# Designing a nanobody against a YlxR family protein

How does a binder grip a surface crowded with positive charge? This site, on a YlxR family protein from Chloroflexota, mixes arginines and lysines with exposed backbone groups and a few nonpolar side chains. Burying any charged or polar group means stripping away its water, a cost that a well-placed partner has to repay.

The target, possibly one domain of the full protein: MAKKGRRKHIPQRTCVVCRRIFPKREVNRIVRSPEGEVHYDPTGKAPGRGAYLCNDIACWEKAVTGNFLDRALKTKLTPAQRAALQEELERRKALPGQTSRSG

The starting nanobody: QVQLQESGGGLVQAGGSLRLSCAASGRTDSIEIAGWFRQAPGKEREFVATILWRDGSTYYTDSVKGRFTISRDNAKNTVYLQMNSLKPDDTAVYYCAADDILLGLRPNEGDYDYWGQGTQVTVSS

A model of the two together, with the target as the first chain:
């Protein structure tokens, strides 16, 4: 049983594609590390600057193919970094129950 | 780039008021979000308030709701924090932060590029 107590305020994040606002635990963090590496951060705690994507597959597709992440992270994604994010997108598309959210 | 300078801190008795100012200079036309953080001695820096540049929406941590008001003056490129009904627990260094991309309503410290140096607020009982 989760500890019964006063509900904590959950930080909210903007999806860089659809601009809707979500609780932090409902978004996916892409981080630019202090060293400049860009990667998907499943922990949500990696040091650096974050950009956030909701679970909508359409938002992920636009982020990987367009410049939404480049703008949000204030960097230009390398082809290798973009390819790694494409792999993460493909893993997400393969999961049962994945659906696009209407905006 | 954007530079931020806080002012207005000081010593005040409990129940009193202070108004903090955060003057922005440089490429201020790019600002999308600004906010206030605070750090009490021996504690982690914590979120206090945010204001969104485009629509003026504001968000507050629970402990300051109803007592603090964040606002901005576009002509002066200045963000304010009006602090009323101050309590000893409000004692901290207050930091202004800003960014040119809206990443969230309460972004992490790492999600803000621009920071002031801080202004001390001390609330005596």
């Amino acid at each position: 049983m989760a500890k019964k107590g006063r509900r904590k305020h959950i930080p909210q994040r903007t999806c860089v594609v659809c601009r809707r606002i979500f609780p932090k635990r409902e978004v996916n963090r892409i981080v630019r590390s202090p060293e400049g590496e860009v990667h998907y951060d499943p922990t949500g705690k990696a040091p650096g600057r974050g950009a956030y994507l909701c679970n909508d597959i359409a938002c992920w597709e636009k982020a990987v193919t367009g410049n939404f992440l480049d703008r949000a992270l204030k960097t230009k994604l390398t082809p290798a970094q973009r390819a790694a994010l494409q792999e993460e997108l493909e893993r997400r598309k393969a999961l049962p129950g994945q659906t696009s959210r209407s905006g | 780039q954007v530079q931020l300078q806080e002012s207005g801190g000081g010593l005040v008795q409990a129940g009193g008021s202070l108004r903090l100012s955060c003057a922005a200079s440089g490429r201020t036309d790019s600002i999308e979000i600004a906010g206030w953080f605070r750090q009490a001695p021996g504690k982690e820096r914590e979120f206090v308030a945010t204001i969104l540049w485009r629509d003026g929406s504001t968000y507050y941590t629970d402990s300051v709701k109803g007592r603090f008001t964040i606002s901005r003056d576009n002509a002066k490129n200045t963000v304010y924090l009006q602090m009323n009904s101050l309590k000893p627990d409000d004692t901290a260094v207050y930091y202004c932060a800003a960014d040119d991309i809206l990443l969230g309503l309460r972004p992490n410290e790492g999600d803000y590029d621009y920071w002031g140096q801080g202004t001390q607020v001390t609330v005596s009982s």

All structures and effects on binding here are computed, not measured. Numbering is sequential along each chain rather than by an antibody scheme. Mutations are always in the binder, and each variant is made from, and compared with, the best design so far.

## The CDR3 loop and the target's basic face

What does aspartate 111 to threonine do to predicted binding?

Result: It weakens it greatly. The binder's Asp111 hydrogen bonds to the target's Tyr52 and the backbone of Gly50, while its own backbone bonds to Arg49. With threonine, no reliable complex emerges. A neutral, branched side chain probably cannot reproduce the carboxylate's bonds.

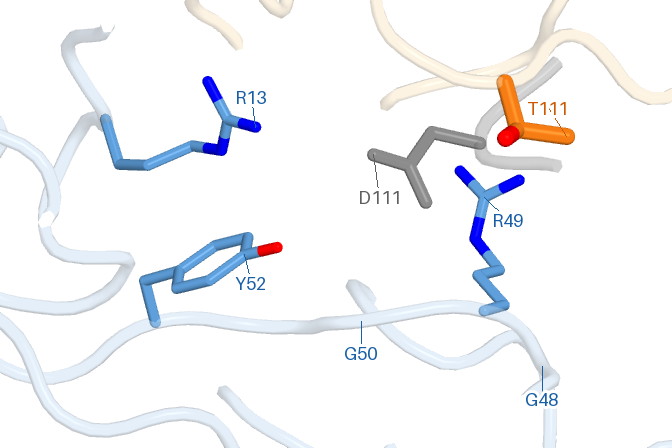
Aspartate 111 to threonine near Arg49, Gly50 and Tyr52, with the old side chain gray, the new one orange and target residues blue. In every panel, a dashed line is a polar contact in that particular model; some don't hold up in repeat predictions, and the text doesn't count them.

Might a variant with aspartate 99 to histidine, arginine 106 to histidine and aspartate 113 to glutamate be expected to bind more poorly?

Result: Yes, far poorer binding is expected. Asp99 forms salt bridges with the target's Arg49 and Lys74, Asp113 pairs with Lys74 too, and the backbone of Arg106 bonds to the target's Arg13. The variant's placement is uncertain. Disturbed charge pairing is a plausible cause, but no single mutation can be blamed.

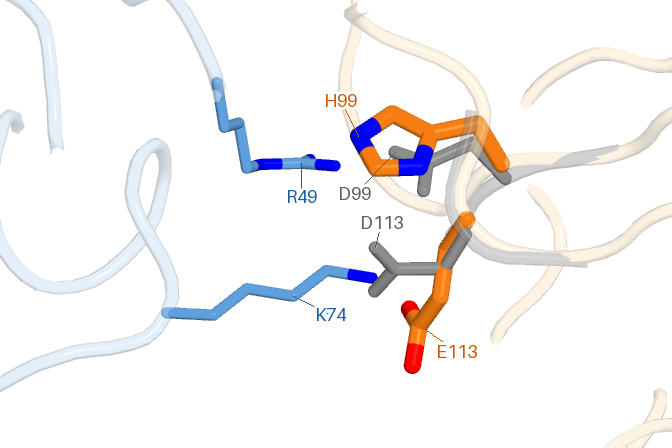
Aspartate 113 to glutamate and aspartate 99 to histidine, overlaid on the earlier pose near the target's Arg49 and Lys74.

True or false: glycine 110 to aspartate would boost the binder's predicted affinity.

Result: False; predicted affinity falls sharply. Gly110 only grazes the target's Gly48 and Arg49, and the aspartate variant finds no dependable binding mode. The contacts do not explain this, but a nearby arginine is evidently not reason enough to add an acid.

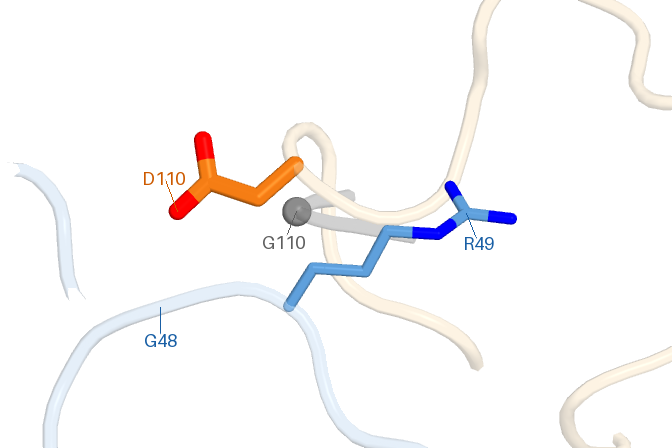
Glycine 110 to aspartate beside the target's Gly48 and Arg49.

## Around the target's His9, Gln12 and Ala72

Would the leucine 105 to aspartate variant be predicted to bind less well than the best design so far?

Result: No, it is predicted to bind better, and the mutation is kept. Leu105 rests against the target's Gln12 and Ile21 and shares a backbone hydrogen bond with Gln12. Aspartate gives up Ile21 but keeps the Gln12 contacts, adding hydrogen bonds to the target's His9 and the Gln12 backbone. Elsewhere, the binder's Tyr59 settles against His9, and its Leu103 against the target's Tyr52. This spot seems to reward hydrogen bond acceptors over nonpolar bulk.

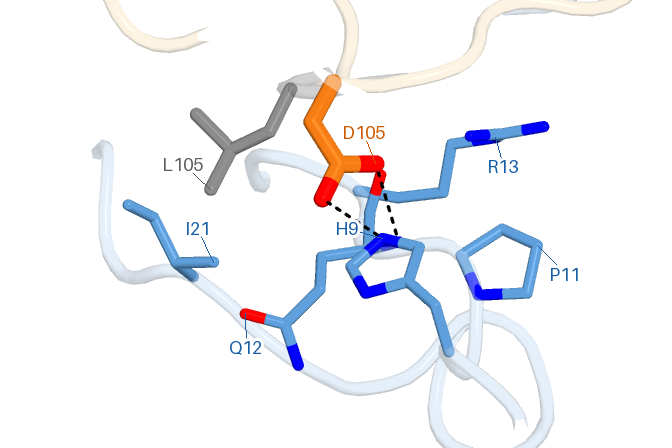
Leucine 105 to aspartate among the target's His9, Pro11, Gln12 and Ile21.

What do aspartate 105 to leucine, asparagine 108 to aspartate and glycine 110 to aspartate together do to modelled binding?

Result: They weaken it severely, leaving no trustworthy pose. Leucine cannot make the side-chain hydrogen bonds of Asp105, and the bonds from Asn108 to the target's Arg13 and Lys24 are also at stake. Since leucine at 105 and aspartate at 110 have each fared worse on their own, this says little about position 108.

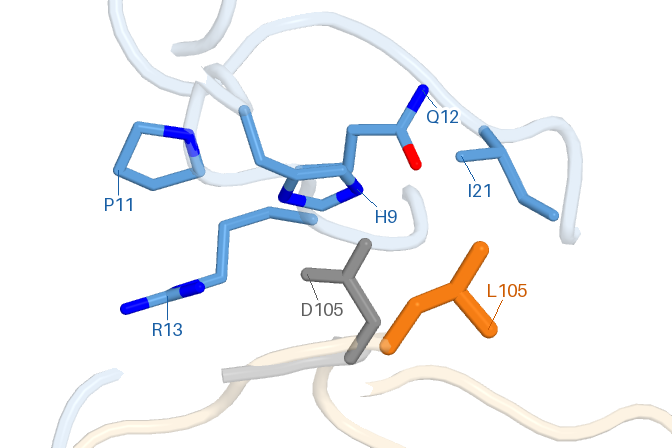
Aspartate 105 to leucine near the target's His9, Gln12 and Ile21.

Might the isoleucine 101 to histidine variant be expected to bind more poorly?

Result: Yes, it should bind more poorly. Ile101 lies against the target's Ala72 and Lys74. Histidine keeps both contacts and adds hydrogen bonds to the target's Arg49 and the backbone of Arg71, while the binder's Asp111 gains a salt bridge with the target's Arg29. These gains do not account for a decline; perhaps burying a polar ring costs more than its bonds return.

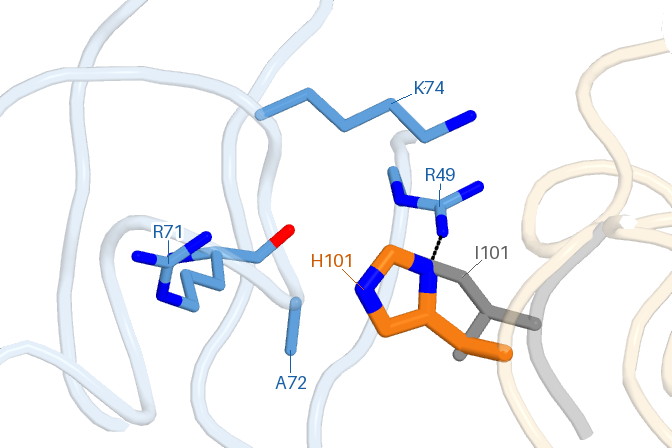
Isoleucine 101 to histidine among the target's Arg49, Arg71, Ala72 and Lys74.

True or false: aspartate 105 to asparagine would raise the computed affinity.

Result: False; the computed affinity goes down. Asparagine preserves the contacts with the target's Gln12 and adds a hydrogen bond to it, but loses the bond to His9. Because the two side chains are nearly the same shape, the charge or the His9 bond probably underlies aspartate's advantage.

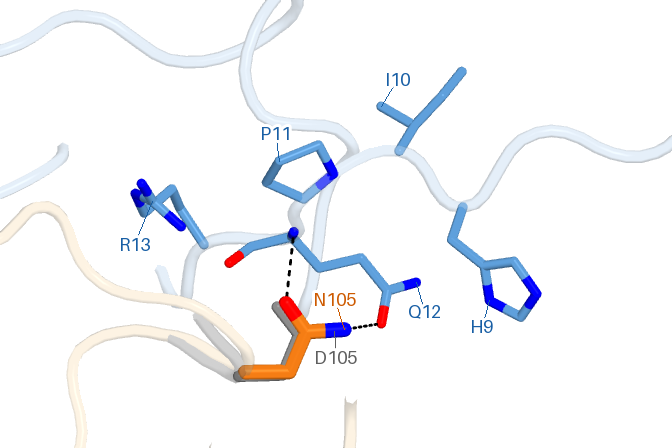
Aspartate 105 to asparagine beside the target's His9, Pro11 and Gln12.

Would combining tyrosine 59 to leucine, isoleucine 101 to aspartate and aspartate 105 to glutamate leave the binder less well bound in the model?

Result: Yes, much less well, and its position becomes uncertain. Tyr59, in CDR2, and Asp105 both engage the target's His9, while Ile101 covers Ala72 and Lys74. Removing a ring, charging a nonpolar contact and lengthening an acid could each do harm, and their effects cannot be separated.

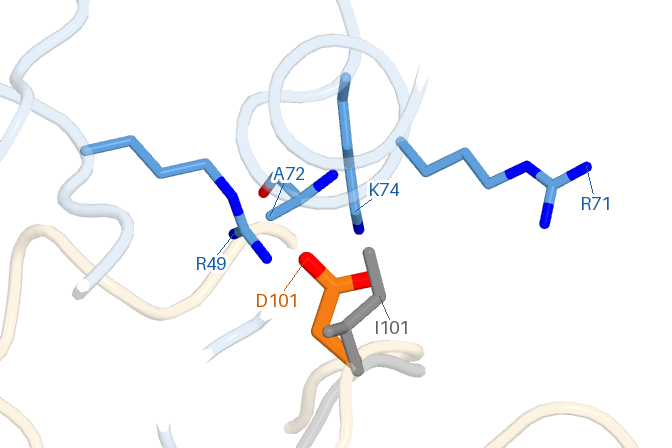
Isoleucine 101 to aspartate, superimposed on the earlier pose near the target's Arg49, Ala72 and Lys74.

What happens to predicted binding with tyrosine 59 to leucine, isoleucine 101 to leucine and proline 107 to glutamate?

Result: It becomes far weaker, with no convincing complex. The mutations remove the ring that meets the target's His9, reshape the side chain over Ala72, and replace a proline that just brushes Arg13. Proline may help by stiffening the loop, but none of the changes is tested alone.

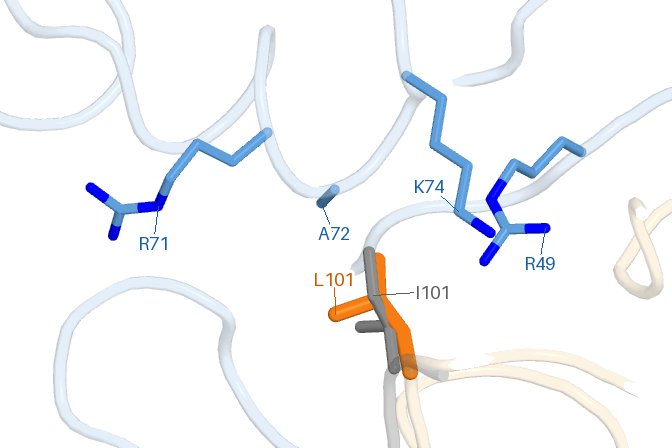
Isoleucine 101 to leucine near the target's Arg49, Ala72 and Lys74.

## Along the target's strands and the Gly48 loop

Might the glycine 110 to serine variant be expected to bind more poorly?

Result: Yes, weaker binding is expected. Where glycine makes only glancing contact, serine presses against the target's Gly48 and hydrogen bonds to its backbone. The added contact leaves the decline unexplained.

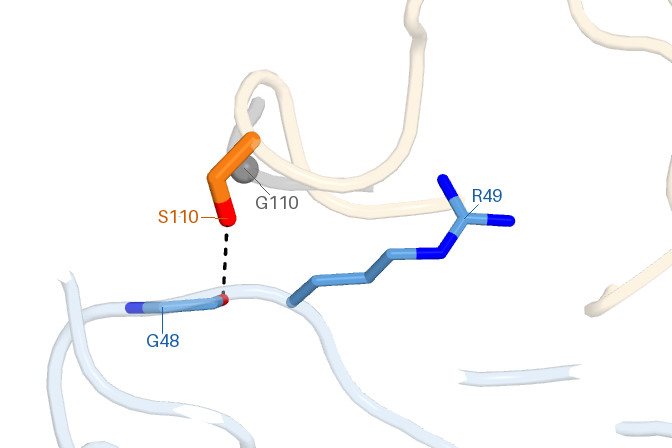
Glycine 110 to serine next to the target's Gly48 and Arg49.

True or false: arginine 54 to histidine, aspartate 100 to threonine and glycine 104 to glutamate would together boost predicted affinity.

Result: False; predicted affinity drops steeply, and no pose is reliable. Arg54 has no lasting target contact, Asp100 forms a salt bridge with the target's Lys74, and Gly104 skims the strand from Gln12 to Thr14. Losing the bridge or crowding that strand could be responsible.

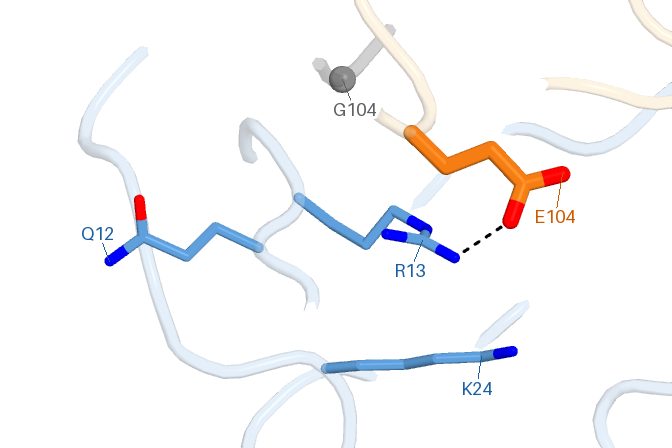
Glycine 104 to glutamate near the target's Gln12, Arg13 and Lys24.

Would a variant with proline 107 to serine, asparagine 108 to arginine and aspartate 113 to leucine be modelled as binding less well than the best design so far?

Result: Yes, far less well, without a credible placement. Asn108 hydrogen bonds to the target's Arg13 and Lys24, where arginine would meet like charges. Leucine cannot keep the salt bridges that Asp113 now makes with the target's Arg49 and Lys74, and serine may loosen the loop. Any of these could contribute.

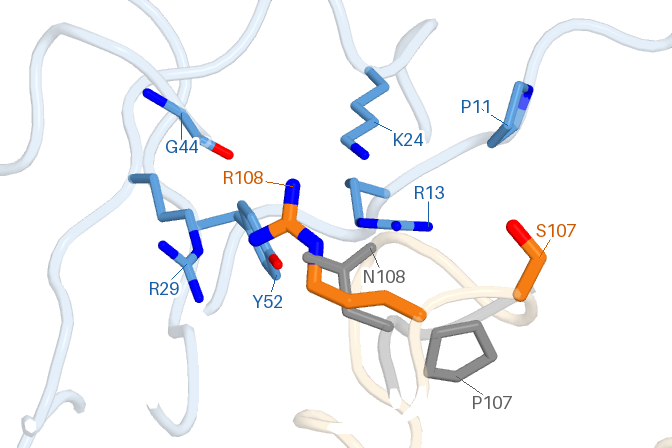
Asparagine 108 to arginine and proline 107 to serine, placed on the earlier pose near the target's Pro11, Arg13 and Lys24.

What does glycine 110 to tyrosine do to predicted binding?

Result: Nothing notable; it holds steady, and glycine stays. The ring reaches the target's Pro34, Pro47 and Gly48. The binder's Leu103 shifts from the target's Tyr52 to Arg49, Asn108 trades its bond to Arg13 for one to the Gly48 backbone, and Asp111 loses its bond to Tyr52. Gains and losses appear to cancel, and size alone cannot explain the results with serine and aspartate.

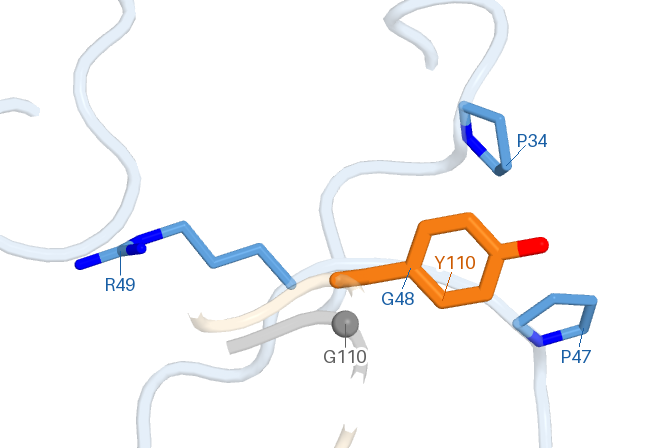
Glycine 110 to tyrosine with the target's Pro34, Pro47, Gly48 and Arg49.

Might the glycine 110 to proline variant be expected to bind more poorly?

Result: Yes, much poorer binding is expected, and the complex is ill defined. Glycine has little contact with the target's Gly48 and Arg49 to lose. Proline, however, restricts the backbone and removes its amide hydrogen, which may distort the loop just before the binder's Asp111.

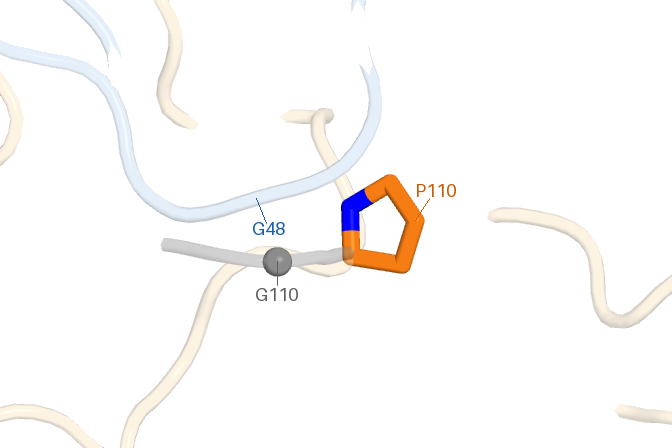
Glycine 110 to proline, overlaid on the earlier pose beside the target's Gly48.

True or false: leucine 103 to arginine would increase the modelled affinity.

Result: False; the modelled affinity goes down a long way. Arginine retains leucine's backbone bond to the target's Thr14 and its packing against Tyr52, and adds hydrogen bonds to the backbones of Gly50 and Ala72. But it brings positive charge close to the target's Arg49, and the binder's Asp99 and Ile101 lose hold of the target's Lys74. Repulsion and those losses probably outweigh the new bonds.

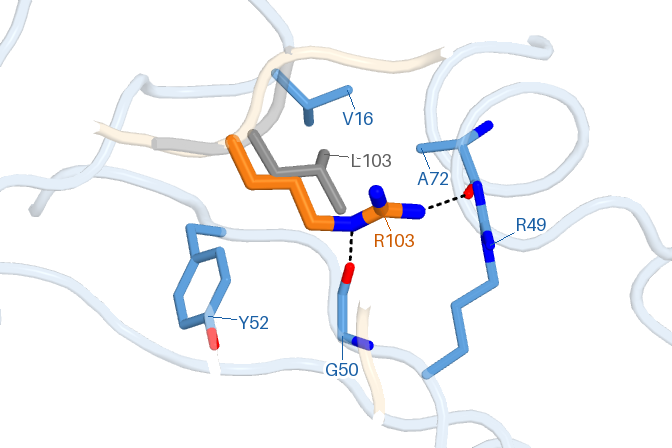
Leucine 103 to arginine among the target's Arg49, Gly50, Tyr52 and Ala72.

## By the target's Pro11, Arg13 and Lys74

Would the arginine 106 to glutamine variant be predicted to bind less well than the best design so far?

Result: No, it should bind better, and glutamine is carried forward. Arg106 bonds to the target's Arg13 only through its backbone. Glutamine keeps that bond and also lies against the target's Pro11. The added packing probably helps, as may shedding a positive charge beside a basic surface.

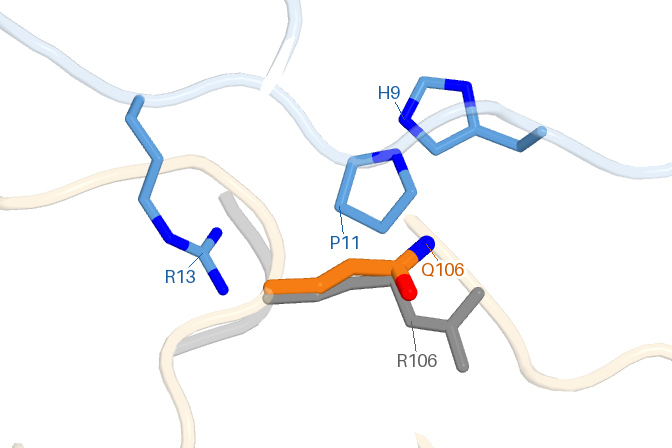
Arginine 106 to glutamine near the target's His9, Pro11 and Arg13.

What does glutamine 106 to asparagine do to computed binding?

Result: It weakens it. The backbone bond to the target's Arg13 survives, but the shorter side chain no longer packs against Pro11. Both amides are neutral, so glutamine's reach appears to matter in its own right.

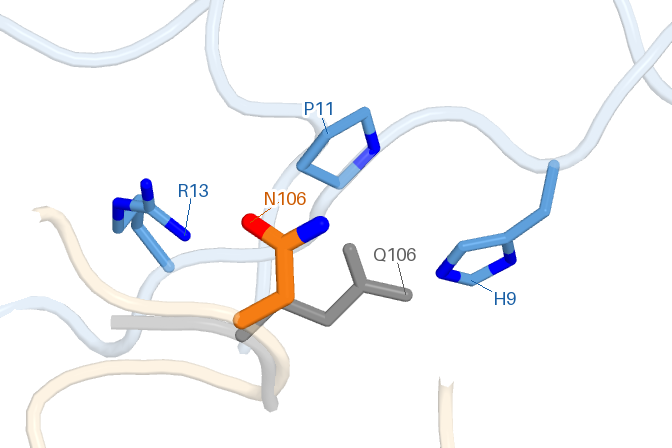
Glutamine 106 to asparagine beside the target's Pro11 and Arg13.

Might a variant with glutamate 32 to lysine, leucine 102 to asparagine and asparagine 108 to glutamate be expected to bind more poorly?

Result: No; it should bind better, and all three mutations are kept. In place of asparagine's hydrogen bond to the target's Arg13, Glu108 forms salt bridges with Arg13 and Lys24. Position 32, in CDR1, makes no stable target contact either way, and position 102 goes from a backbone bond with the target's Arg19 to a light touch. The binder's Leu103 gains contact with the target's Val16, while Asp111 loses its bond to Tyr52. The salt bridges are an appealing explanation, but no variant isolates them.

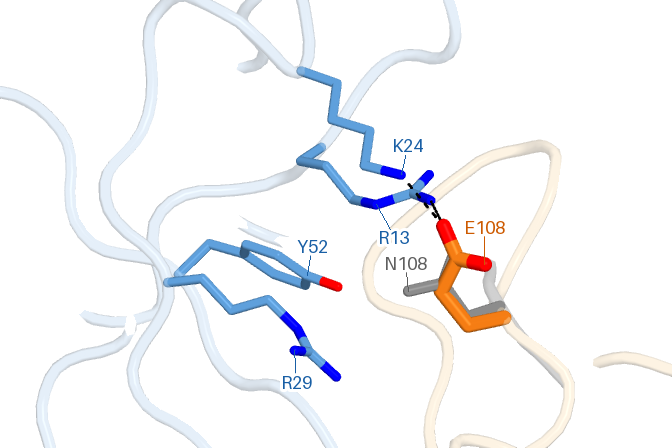
Asparagine 108 to glutamate with the target's Arg13, Lys24, Arg29 and Tyr52.

True or false: aspartate 100 to glutamate would boost predicted affinity.

Result: False; predicted affinity stays about level, and aspartate remains. Either acid forms a salt bridge with the target's Lys74, whose flexible side chain presumably accommodates both lengths. A new contact between the binder's Leu103 and the target's Ala51 brings no clear benefit.

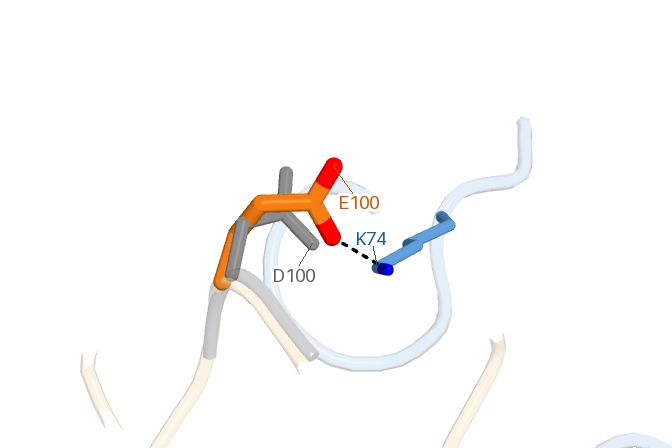
Aspartate 100 to glutamate beside the target's Lys74.

## The whole interface

The best design overall carries glutamate 32 to lysine, leucine 102 to asparagine, leucine 105 to aspartate, arginine 106 to glutamine and asparagine 108 to glutamate. It is predicted to bind far better than the starting nanobody, with a confidently modelled interface.

Its sequence: QVQLQESGGGLVQAGGSLRLSCAASGRTDSIKIAGWFRQAPGKEREFVATILWRDGSTYYTDSVKGRFTISRDNAKNTVYLQMNSLKPDDTAVYYCAADDINLGDQPEEGDYDYWGQGTQVTVSS

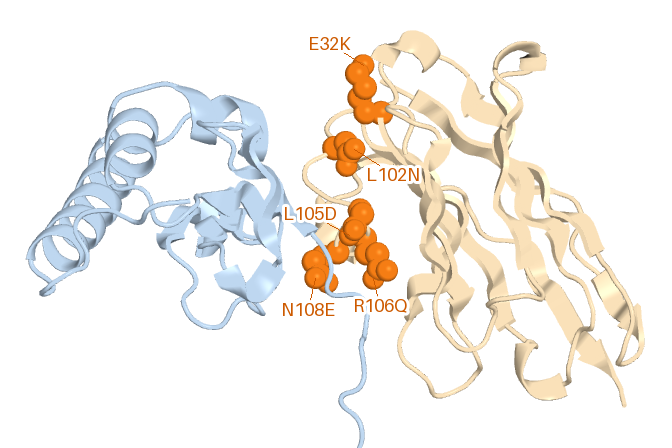
The final complex, with the target pale blue, the binder pale orange and the side chains that differ from the start as orange spheres.

What does this target want from a binder? The predictions favor a CDR3 with precisely placed acids. Binder positions 99 and 113 pair with the target's Arg49 and Lys74, and either acid at 100 reaches Lys74. Aspartate suits 105, by the target's His9 and Gln12, and 111, by Gly50. Glutamate at 108 pairs with the target's Arg13 and Lys24, though its benefit is seen only alongside other mutations.

Between these charges, the predictions favor nonpolar side chains: Ile101 against the target's Ala72 and Lys74, and Leu103 against Val16 and Tyr52. Glutamine at 106 is long enough to meet the target's Pro11, the binder's Tyr59 rests on His9, and backbone bonds from 103, 105 and 106 fasten the loop to the target's Gln12 to Thr14 strand.

They argue against positive charge at 103, histidine at 101, neutral replacements for Asp105 or Asp111, and aspartate, serine or proline at 110, where glycine or tyrosine serves. An extra hydrogen bond is not enough on its own, since several variants gain one and are still predicted to bind less well.